The target is a ThiS family protein from Candidatus Methanoperedenaceae.

Target sequence: MKVKINYDYSQQALLGKEDEVEVAENTTLGELLAQIDARIIEIGEKKNIDVSGLYMLRNEELGCIVAINKKPPENLLKYKLQNGDEIDIVFGFCGG

Starting nanobody, numbered sequentially along the chain: QVQLVESGGGLVQAGGSLRLSCAASGRTFSIDAMGWFRQAQGKEREFVATIDTINGHPYYTNSVKGRFTISRDDATNTVYLQMNSLKPEDTAIYYCAAFTRGDYTTLFEPDGYDYWGQGTQVTVSS

Co-folded model of the target and the binder:
């Protein structure tokens, strides 16, 4: 099944603006975000860029604001993704 | 039609600090990020740090994280690089650069930047 993810502005230099991701049935939000965080680490290593602060999970907890179809997810990281879900990632602060 | 002028380079002992400035003029509304690259003698120009003009989010190469801080003054279109705990390995010509592309996939690469300053020498003695 396919889901769409729209990345936080700060992540877009590594990931682009959005992605369509094919996931297995019964994949949870937490599993999807862990896979993307692993990709962020790989991209940071390849490009020699400090990616600390761009992770969506922190100590296995949600480290950003997530909306699924414009609503907060039921069961947070245990939410089971549905075909056609649109996921928005927003980090909770602007810092300089 | 964007001009960039760097200042603040010089000679400093290891462990010291310098603050680089880059002032942008001309068609500055088109700038989506401003940052710094450096080139040591005999080496390729490498990414150091950049800051976006939309959210002010800073990006750093790994070797400078925790030592360098990039910031921007929106009112003056000036970007600063505060360089602390300087090492001899930081010796290079530092170039200010402006990114005018709407797609950030080349944000960390020299080829993604359309406008360049003339460079300022930073020399860190041991």
């Amino acid at each position: 099944m396919k889901v769409k993810i729209n990345y936080d502005y700060s992540q877009q230099a590594l990931l682009g603006k959005e992605d369509e991701v094919e996931v297995a049935e019964n994949t949870t939000l937490g599993e999807l975000l862990a896979q993307i965080d692993a990709r962020i680490i790989e991209i940071g290593e390849k490009k020699n860029i400090d990616v600390s602060g761009l992770y969506m999970l922190r100590n296995e907890e949600l480290g950003c604001i997530v909306a699924i179809n414009k609503k907060p997810p039921e069961n947070l990281l245990k939410y089971k993704l549905q075909n056609g879900d649109e996921i928005d990632i927003v980090f909770g602060f602007c810092g300089g | 039609q964007v001009q960039l002028v760097e200042s603040g380079g010089g000679l400093v002992q290891a462990g010291g600090s310098l603050r680089l400035s880059c002032a942008a003029s001309g068609r500055t509304f088109s700038i989506d990020a401003m940052g710094w690259f450096r080139q040591a003698q005999g080496k390729e120009r490498e990414f150091v740090a950049t800051i976006d003009t939309i959210n002010g989010h800073p990006y750093y190469t790994n070797s400078v994280k925790g030592r360098f801080t990039i910031s921007r003054d929106d009112a003056t279109n000036t970007v600063y690089l505060q360089m602390n705990s300087l090492k001899p390995e930081d010796t290079a010509i530092y170039y200010c650069a402006a990114f005018t592309r709407g797609d950030y996939t080349t944000l960390f690469e020299p080829d993604g930047y359309d406008y360049w300053g003339q460079g300022t020498q930073v020399t860190v003695s041991s």

All structures and binding changes here are computational predictions rather than measurements.

## Design 1: positions 52 and 56

The binder edits are D to F at position 52 and G to S at position 56, both in CDR2. D52 rests against target Y9, while G56 has no lasting contact. Could these edits weaken the interaction?

Prediction: Unlikely; it should stay similar. F52 only grazes target Y9 and S10, and S56 stays clear. Binder N55 gains a hydrogen bond to target S10 and binder Y104 reaches target Q12, without evident benefit. The starting design stays.

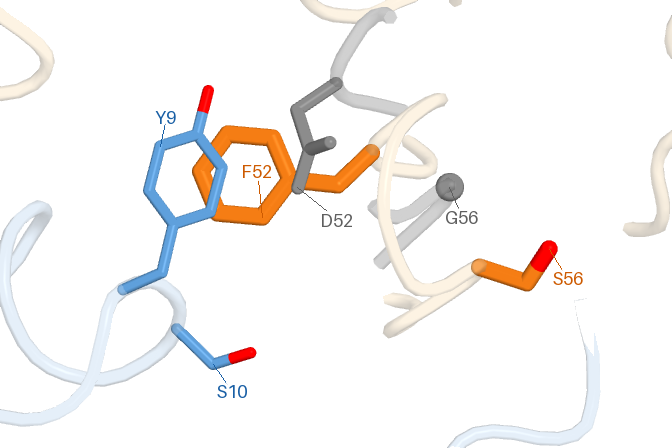
D to F at position 52 and G to S at position 56 near target Y9 and S10, with old side chains gray, new ones orange and target residues blue. Throughout, dashed lines are the polar contacts of just the one model drawn; a bond that most other predictions lack is treated as absent in the text.

## Design 2: position 59

Binder Y59, in CDR2, hydrogen-bonds to the backbone of target S10 and leans on target A13. Does Y to E at position 59 enhance predicted affinity over the starting design?

Prediction: No, it is greatly diminished, and the edit is dropped. No reliable binding pose emerges. Glutamate probably cannot replace the ring's packing or the hydroxyl's hydrogen bond.

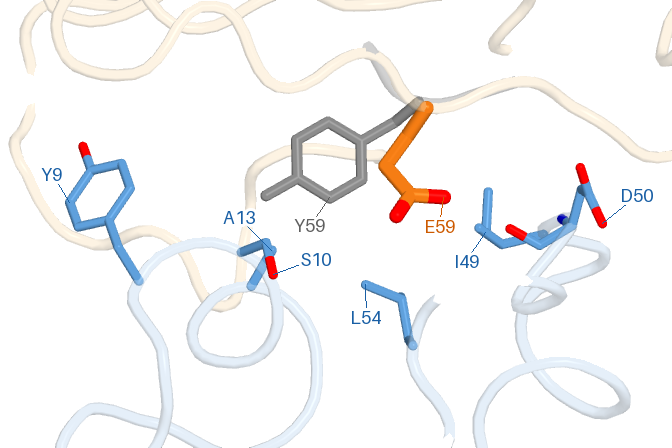
Y to E at position 59, overlaid on the earlier pose near target S10 and A13.

## Design 3: positions 54 and 108

Binder I54 touches target Y9, and F108, in CDR3, nestles among target A13, L14, K47 and I49. Is I to V at position 54, with F to E at position 108, an upgrade for binding?

Prediction: No, it's a downgrade, and neither edit is kept. The binder adopts a different pose, with V54 against target P72 and E108 against target I65 and G92. A charge probably suits the original, largely nonpolar patch poorly, though the edits' effects cannot be separated.

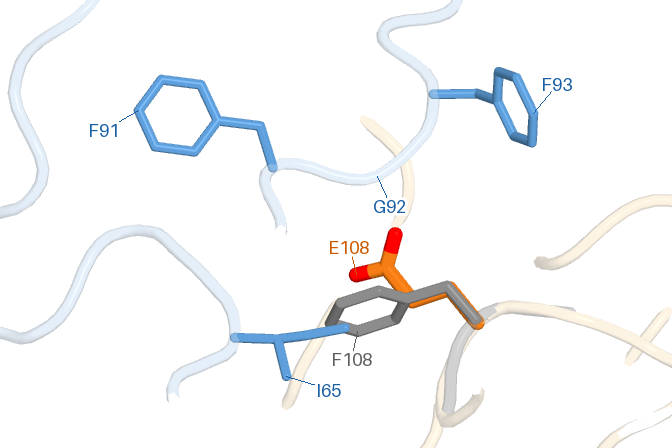
F to E at position 108 near target I65 and G92, with the old binder overlaid on the new pose.

## Design 4: position 57

Binder H57, in CDR2, contacts only target S10. True or false: H to Y at position 57 would outperform the starting design in binding.

Prediction: True, it would outperform it. Y57 retains target S10 and also reaches G53 and L54, so the larger ring plausibly bridges the target's helix and a neighboring loop. This becomes the best design so far.

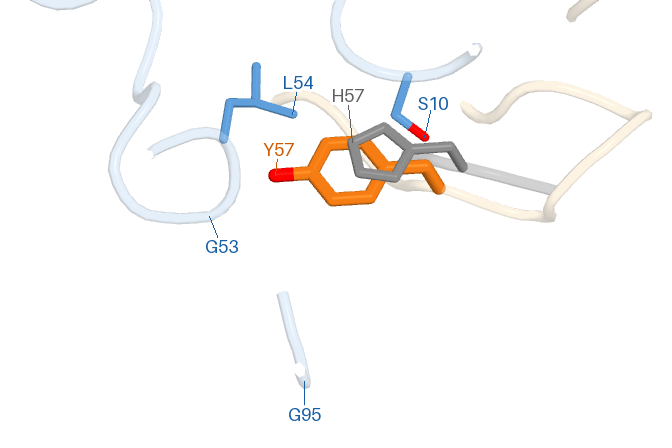
H to Y at position 57 beside target S10, G53 and L54.

## Design 5: positions 57 and 108

The edits are Y to D at position 57 and F to I at position 108. Binder Y57 covers target S10, G53 and L54, and F108 covers target A13, L14 and I49. Would the pair raise or lower binding?

Prediction: Lower it sharply, most likely, so both are discarded. The binder cannot be placed with confidence. Removing both rings probably costs too much packing, but either edit could be responsible.

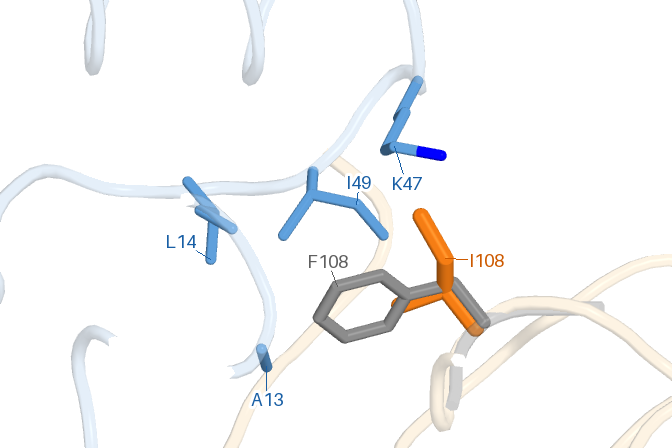
F to I at position 108, overlaid on the earlier pose near target A13, L14 and I49.

## Design 6: positions 104 and 107

In CDR3, Y104 hydrogen-bonds to target Y9 and lies against it and A13, while binder L107 brushes target A13. Could Y to Q at position 104, with L to T at position 107, weaken the interaction?

Prediction: Unlikely; it should stay similar, and the edits are left behind. Q104 only skims target Y9, T107 has no stable contact, and binder T61 loses a hydrogen bond to target N48. Binder T105 may compensate by meeting target Y9 and A13 and hydrogen-bonding to the Y9 backbone.

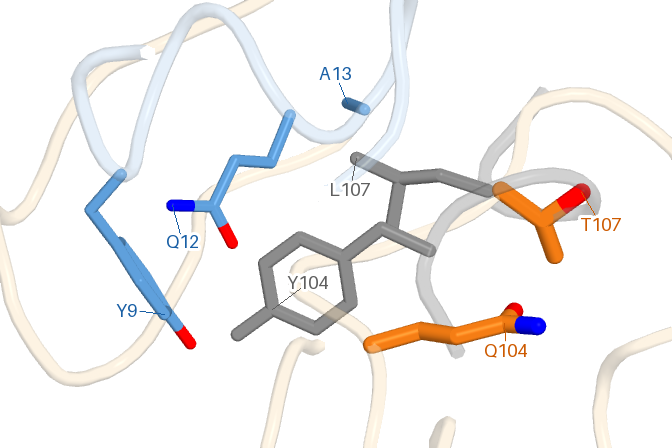
Y to Q at position 104 and L to T at position 107 near target Y9, Q12 and A13.

## Design 7: position 32

Binder D32, in CDR1, has no persistent target contact. Does D to N at position 32 enhance predicted affinity over the best design so far?

Prediction: No, it is comparable, so D32 stays. N32 scarcely reaches target Y9, probably sitting too far out for the lost charge to matter.

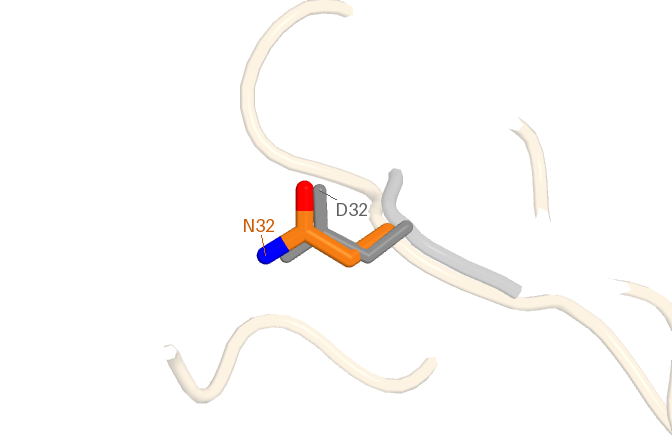
D to N at position 32, with no target residue close enough to show.

## Design 8: position 108

Binder F108 sits against target A13, L14 and I49. Is F to Y at position 108, which adds just a hydroxyl, an upgrade for binding?

Prediction: No, it's a large downgrade, so F108 stays. Y108 touches the same residues, but binder F47, N55 and Y59 lose their packing against target I49, Y9 and A13, respectively. The nonpolar patch may accommodate the hydroxyl only by disturbing the surrounding fit.

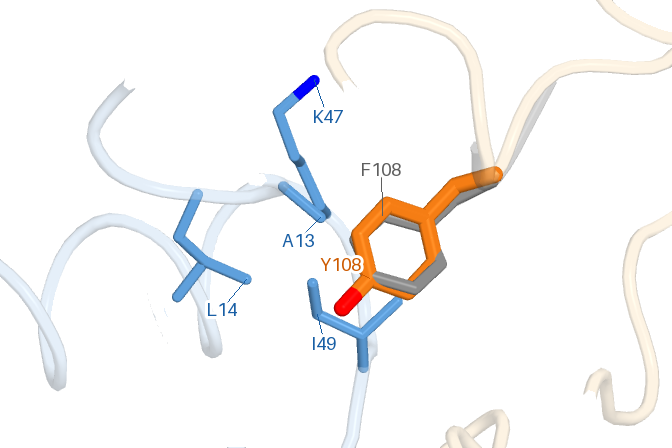
F to Y at position 108 beside target A13, L14 and I49.

## Design 9: positions 55 and 108

Binder N55 touches target Y9, and F108 occupies the target's A13, L14 and I49 patch. True or false: N to R at position 55, with F to W at position 108, would outperform the best design so far.

Prediction: False, it would underperform badly, and both edits are dropped. R55 keeps target Y9 and forms a salt bridge with target D8, while W108 keeps the patch and adds target K47. These contacts don't explain the loss, although tryptophan may be too bulky.

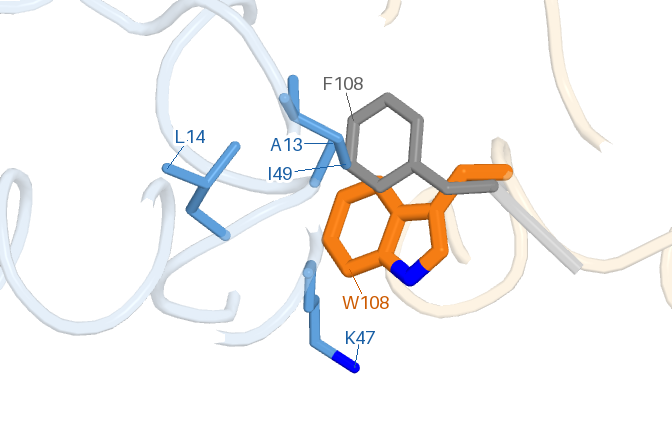
F to W at position 108 beside target A13, L14, K47 and I49.

## Design 10: position 52

Binder D52 holds its charged side chain against target Y9. Would D to M at position 52 be expected to raise or lower binding?

Prediction: Raise it, most likely. M52 lies against target Y9 and S10. Binder N55 and Y104 let go of target Y9, and Y104 picks up target Q12. A flexible, uncharged chain may fit here better than aspartate or the rigid phenylalanine tried earlier. M52 joins Y57 in the best design so far.

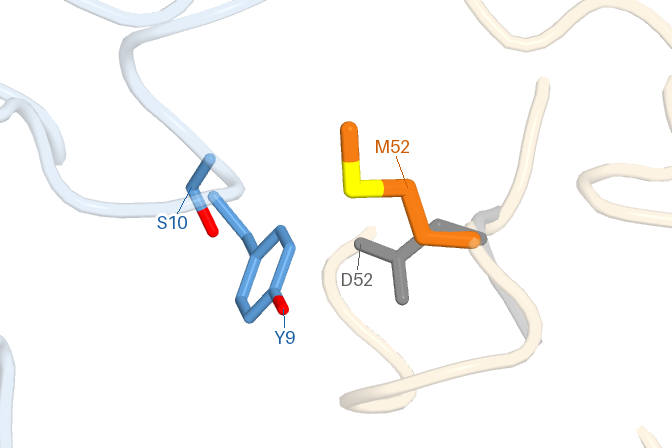
D to M at position 52 beside target Y9 and S10.

## Design 11: positions 57 and 108

Binder Y57 now touches target S10, L54 and F93, while F108 still meets target A13, L14 and I49. Could Y to R at position 57, with F to Y at position 108, weaken the interaction?

Prediction: Yes, it likely weakens it greatly, so neither is kept. Y108 holds the same partners, but R57 misses target F93 and binder T61 loses a hydrogen bond to target N48. Y108 is already damaging alone, leaving arginine's share unclear.

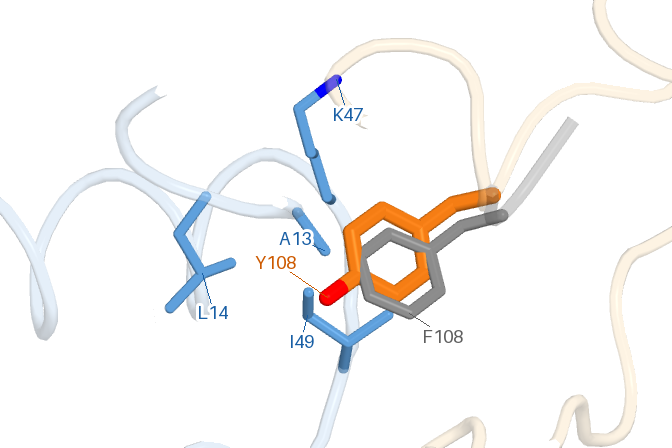
F to Y at position 108 near target A13, L14 and I49.

## Design 12: position 54

Binder I54, in CDR2, leans on target Y9. Does I to T at position 54 enhance predicted affinity?

Prediction: No, it is diminished, so I54 stays. T54 makes no lasting contact, and binder M52 slips off target S10. Threonine is probably too short and polar to cover the target's tyrosine.

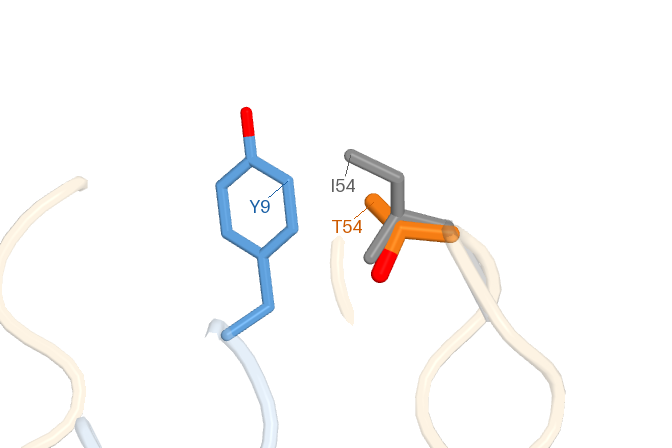
I to T at position 54 beside target Y9.

## Design 13: position 57

Binder Y57 spans target S10, L54 and F93. Is Y to I at position 57 an upgrade for binding?

Prediction: No, it's a steep downgrade, so Y57 stays. I57 reaches only target S10. Binder M52 loses its packing and N55 its hydrogen bond with that serine, and binder Y104 leaves target Q12. Hydrophobicity alone apparently cannot replace the ring's reach.

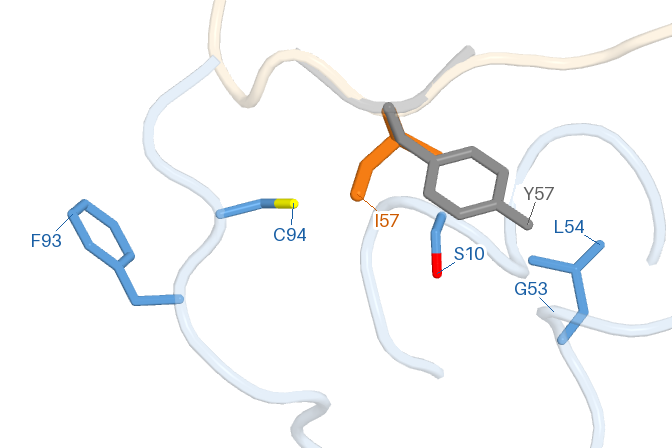
Y to I at position 57 near target S10, L54 and F93.

## Design 14: position 109

Binder E109, in CDR3, lightly brushes target K47. True or false: E to R at position 109 would outperform the best design so far in binding.

Prediction: False, it would underperform, so E109 stays. R109 finds no stable partner, and binder M52 loses target S10. Reversing the charge may turn a loose attraction to the lysine into repulsion.

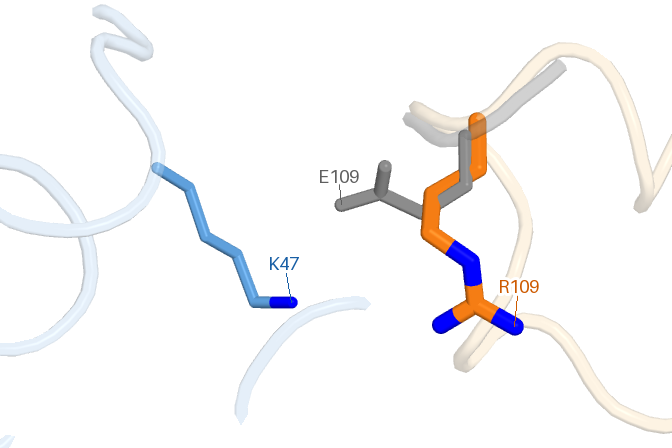
E to R at position 109 near target K47.

## Design 15: positions 52 and 105

Binder M52 rests on target Y9 and S10, while T105, in CDR3, grazes target Q12, A13, G16 and K47. Would M to Q at position 52, with T to L at position 105, raise or lower binding?

Prediction: Raise it, most likely. Q52 hydrogen-bonds to the backbone of target Y9 and L105 settles against target G16, though binder N55 loses its bond to target S10. The amide's bond, leucine's longer reach, or both may account for the gain. Both edits enter the best design so far.

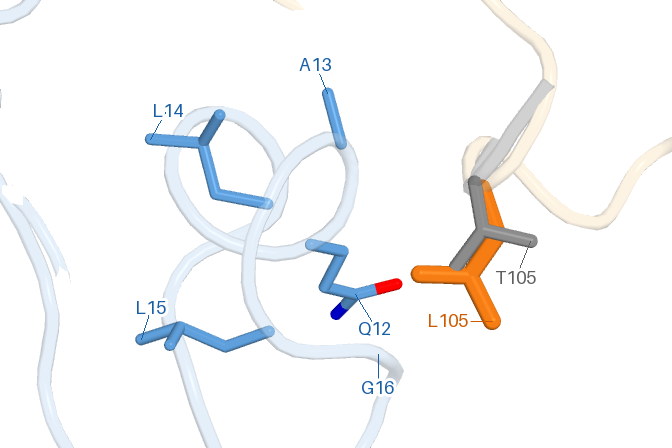
T to L at position 105 near target Q12, A13 and G16.

## Design 16: position 57

Binder Y57 still covers target S10, L54 and F93. Could Y to T at position 57 weaken the interaction?

Prediction: Yes, it likely weakens it, so Y57 stays. T57 touches only target S10, presumably being too short to reach the nonpolar residues beyond.

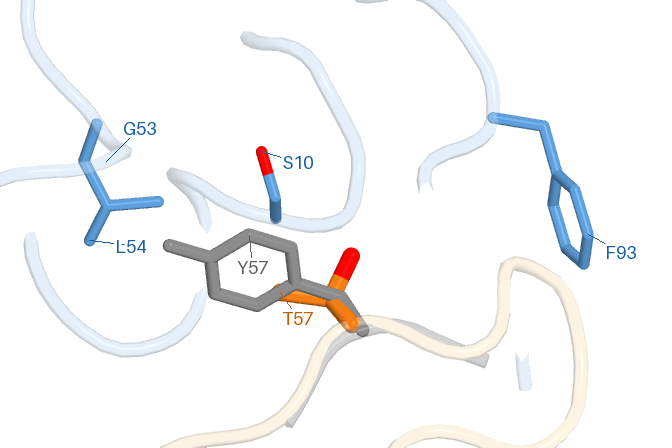
Y to T at position 57 near target S10, L54 and F93.

## What does this target want from a binder?

The best design overall is design 15, carrying D to Q at position 52, H to Y at position 57 and T to L at position 105. It has a confidently modelled interface and is predicted to bind far better than the start.

Final sequence: QVQLVESGGGLVQAGGSLRLSCAASGRTFSIDAMGWFRQAQGKEREFVATIQTINGYPYYTNSVKGRFTISRDDATNTVYLQMNSLKPEDTAIYYCAAFTRGDYLTLFEPDGYDYWGQGTQVTVSS

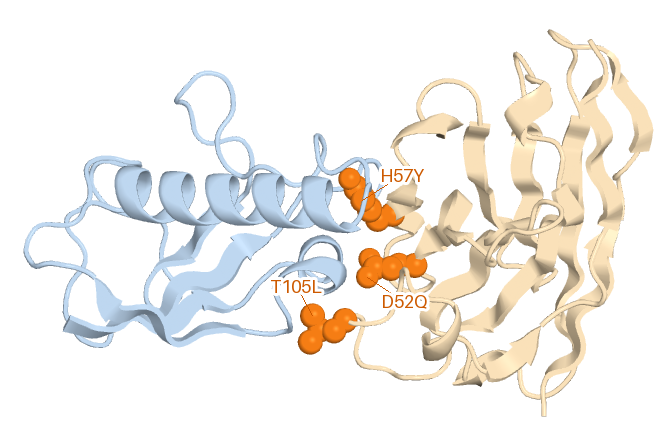
The final complex, with the target pale blue, the binder pale orange and the changed side chains as orange spheres.

The predictions favor an aromatic core on the binder: F108 against target A13, L14, K47 and I49; Y57 across target S10, L54 and F93; and Y59 on target A13, hydrogen-bonded to the S10 backbone. Around it, they favor nonpolar I54 and a flexible, uncharged residue at position 52 beside target Y9, best of all Q52 paired with L105. Acidic E109 is preferred to arginine near target K47, while binder positions 32, 56, 104 and 107 appear more tolerant.

The framework, untested by these edits, also contributes. Binder F47 meets target I49, binder Y60, T61 and N62 hydrogen-bond along the target's N48 to D50 loop, and binder K65 forms a salt bridge with target D50.

The predictions argue against shortening position 57, placing threonine at 54 or glutamate at 59, and replacing F108, where even an added hydroxyl is costly.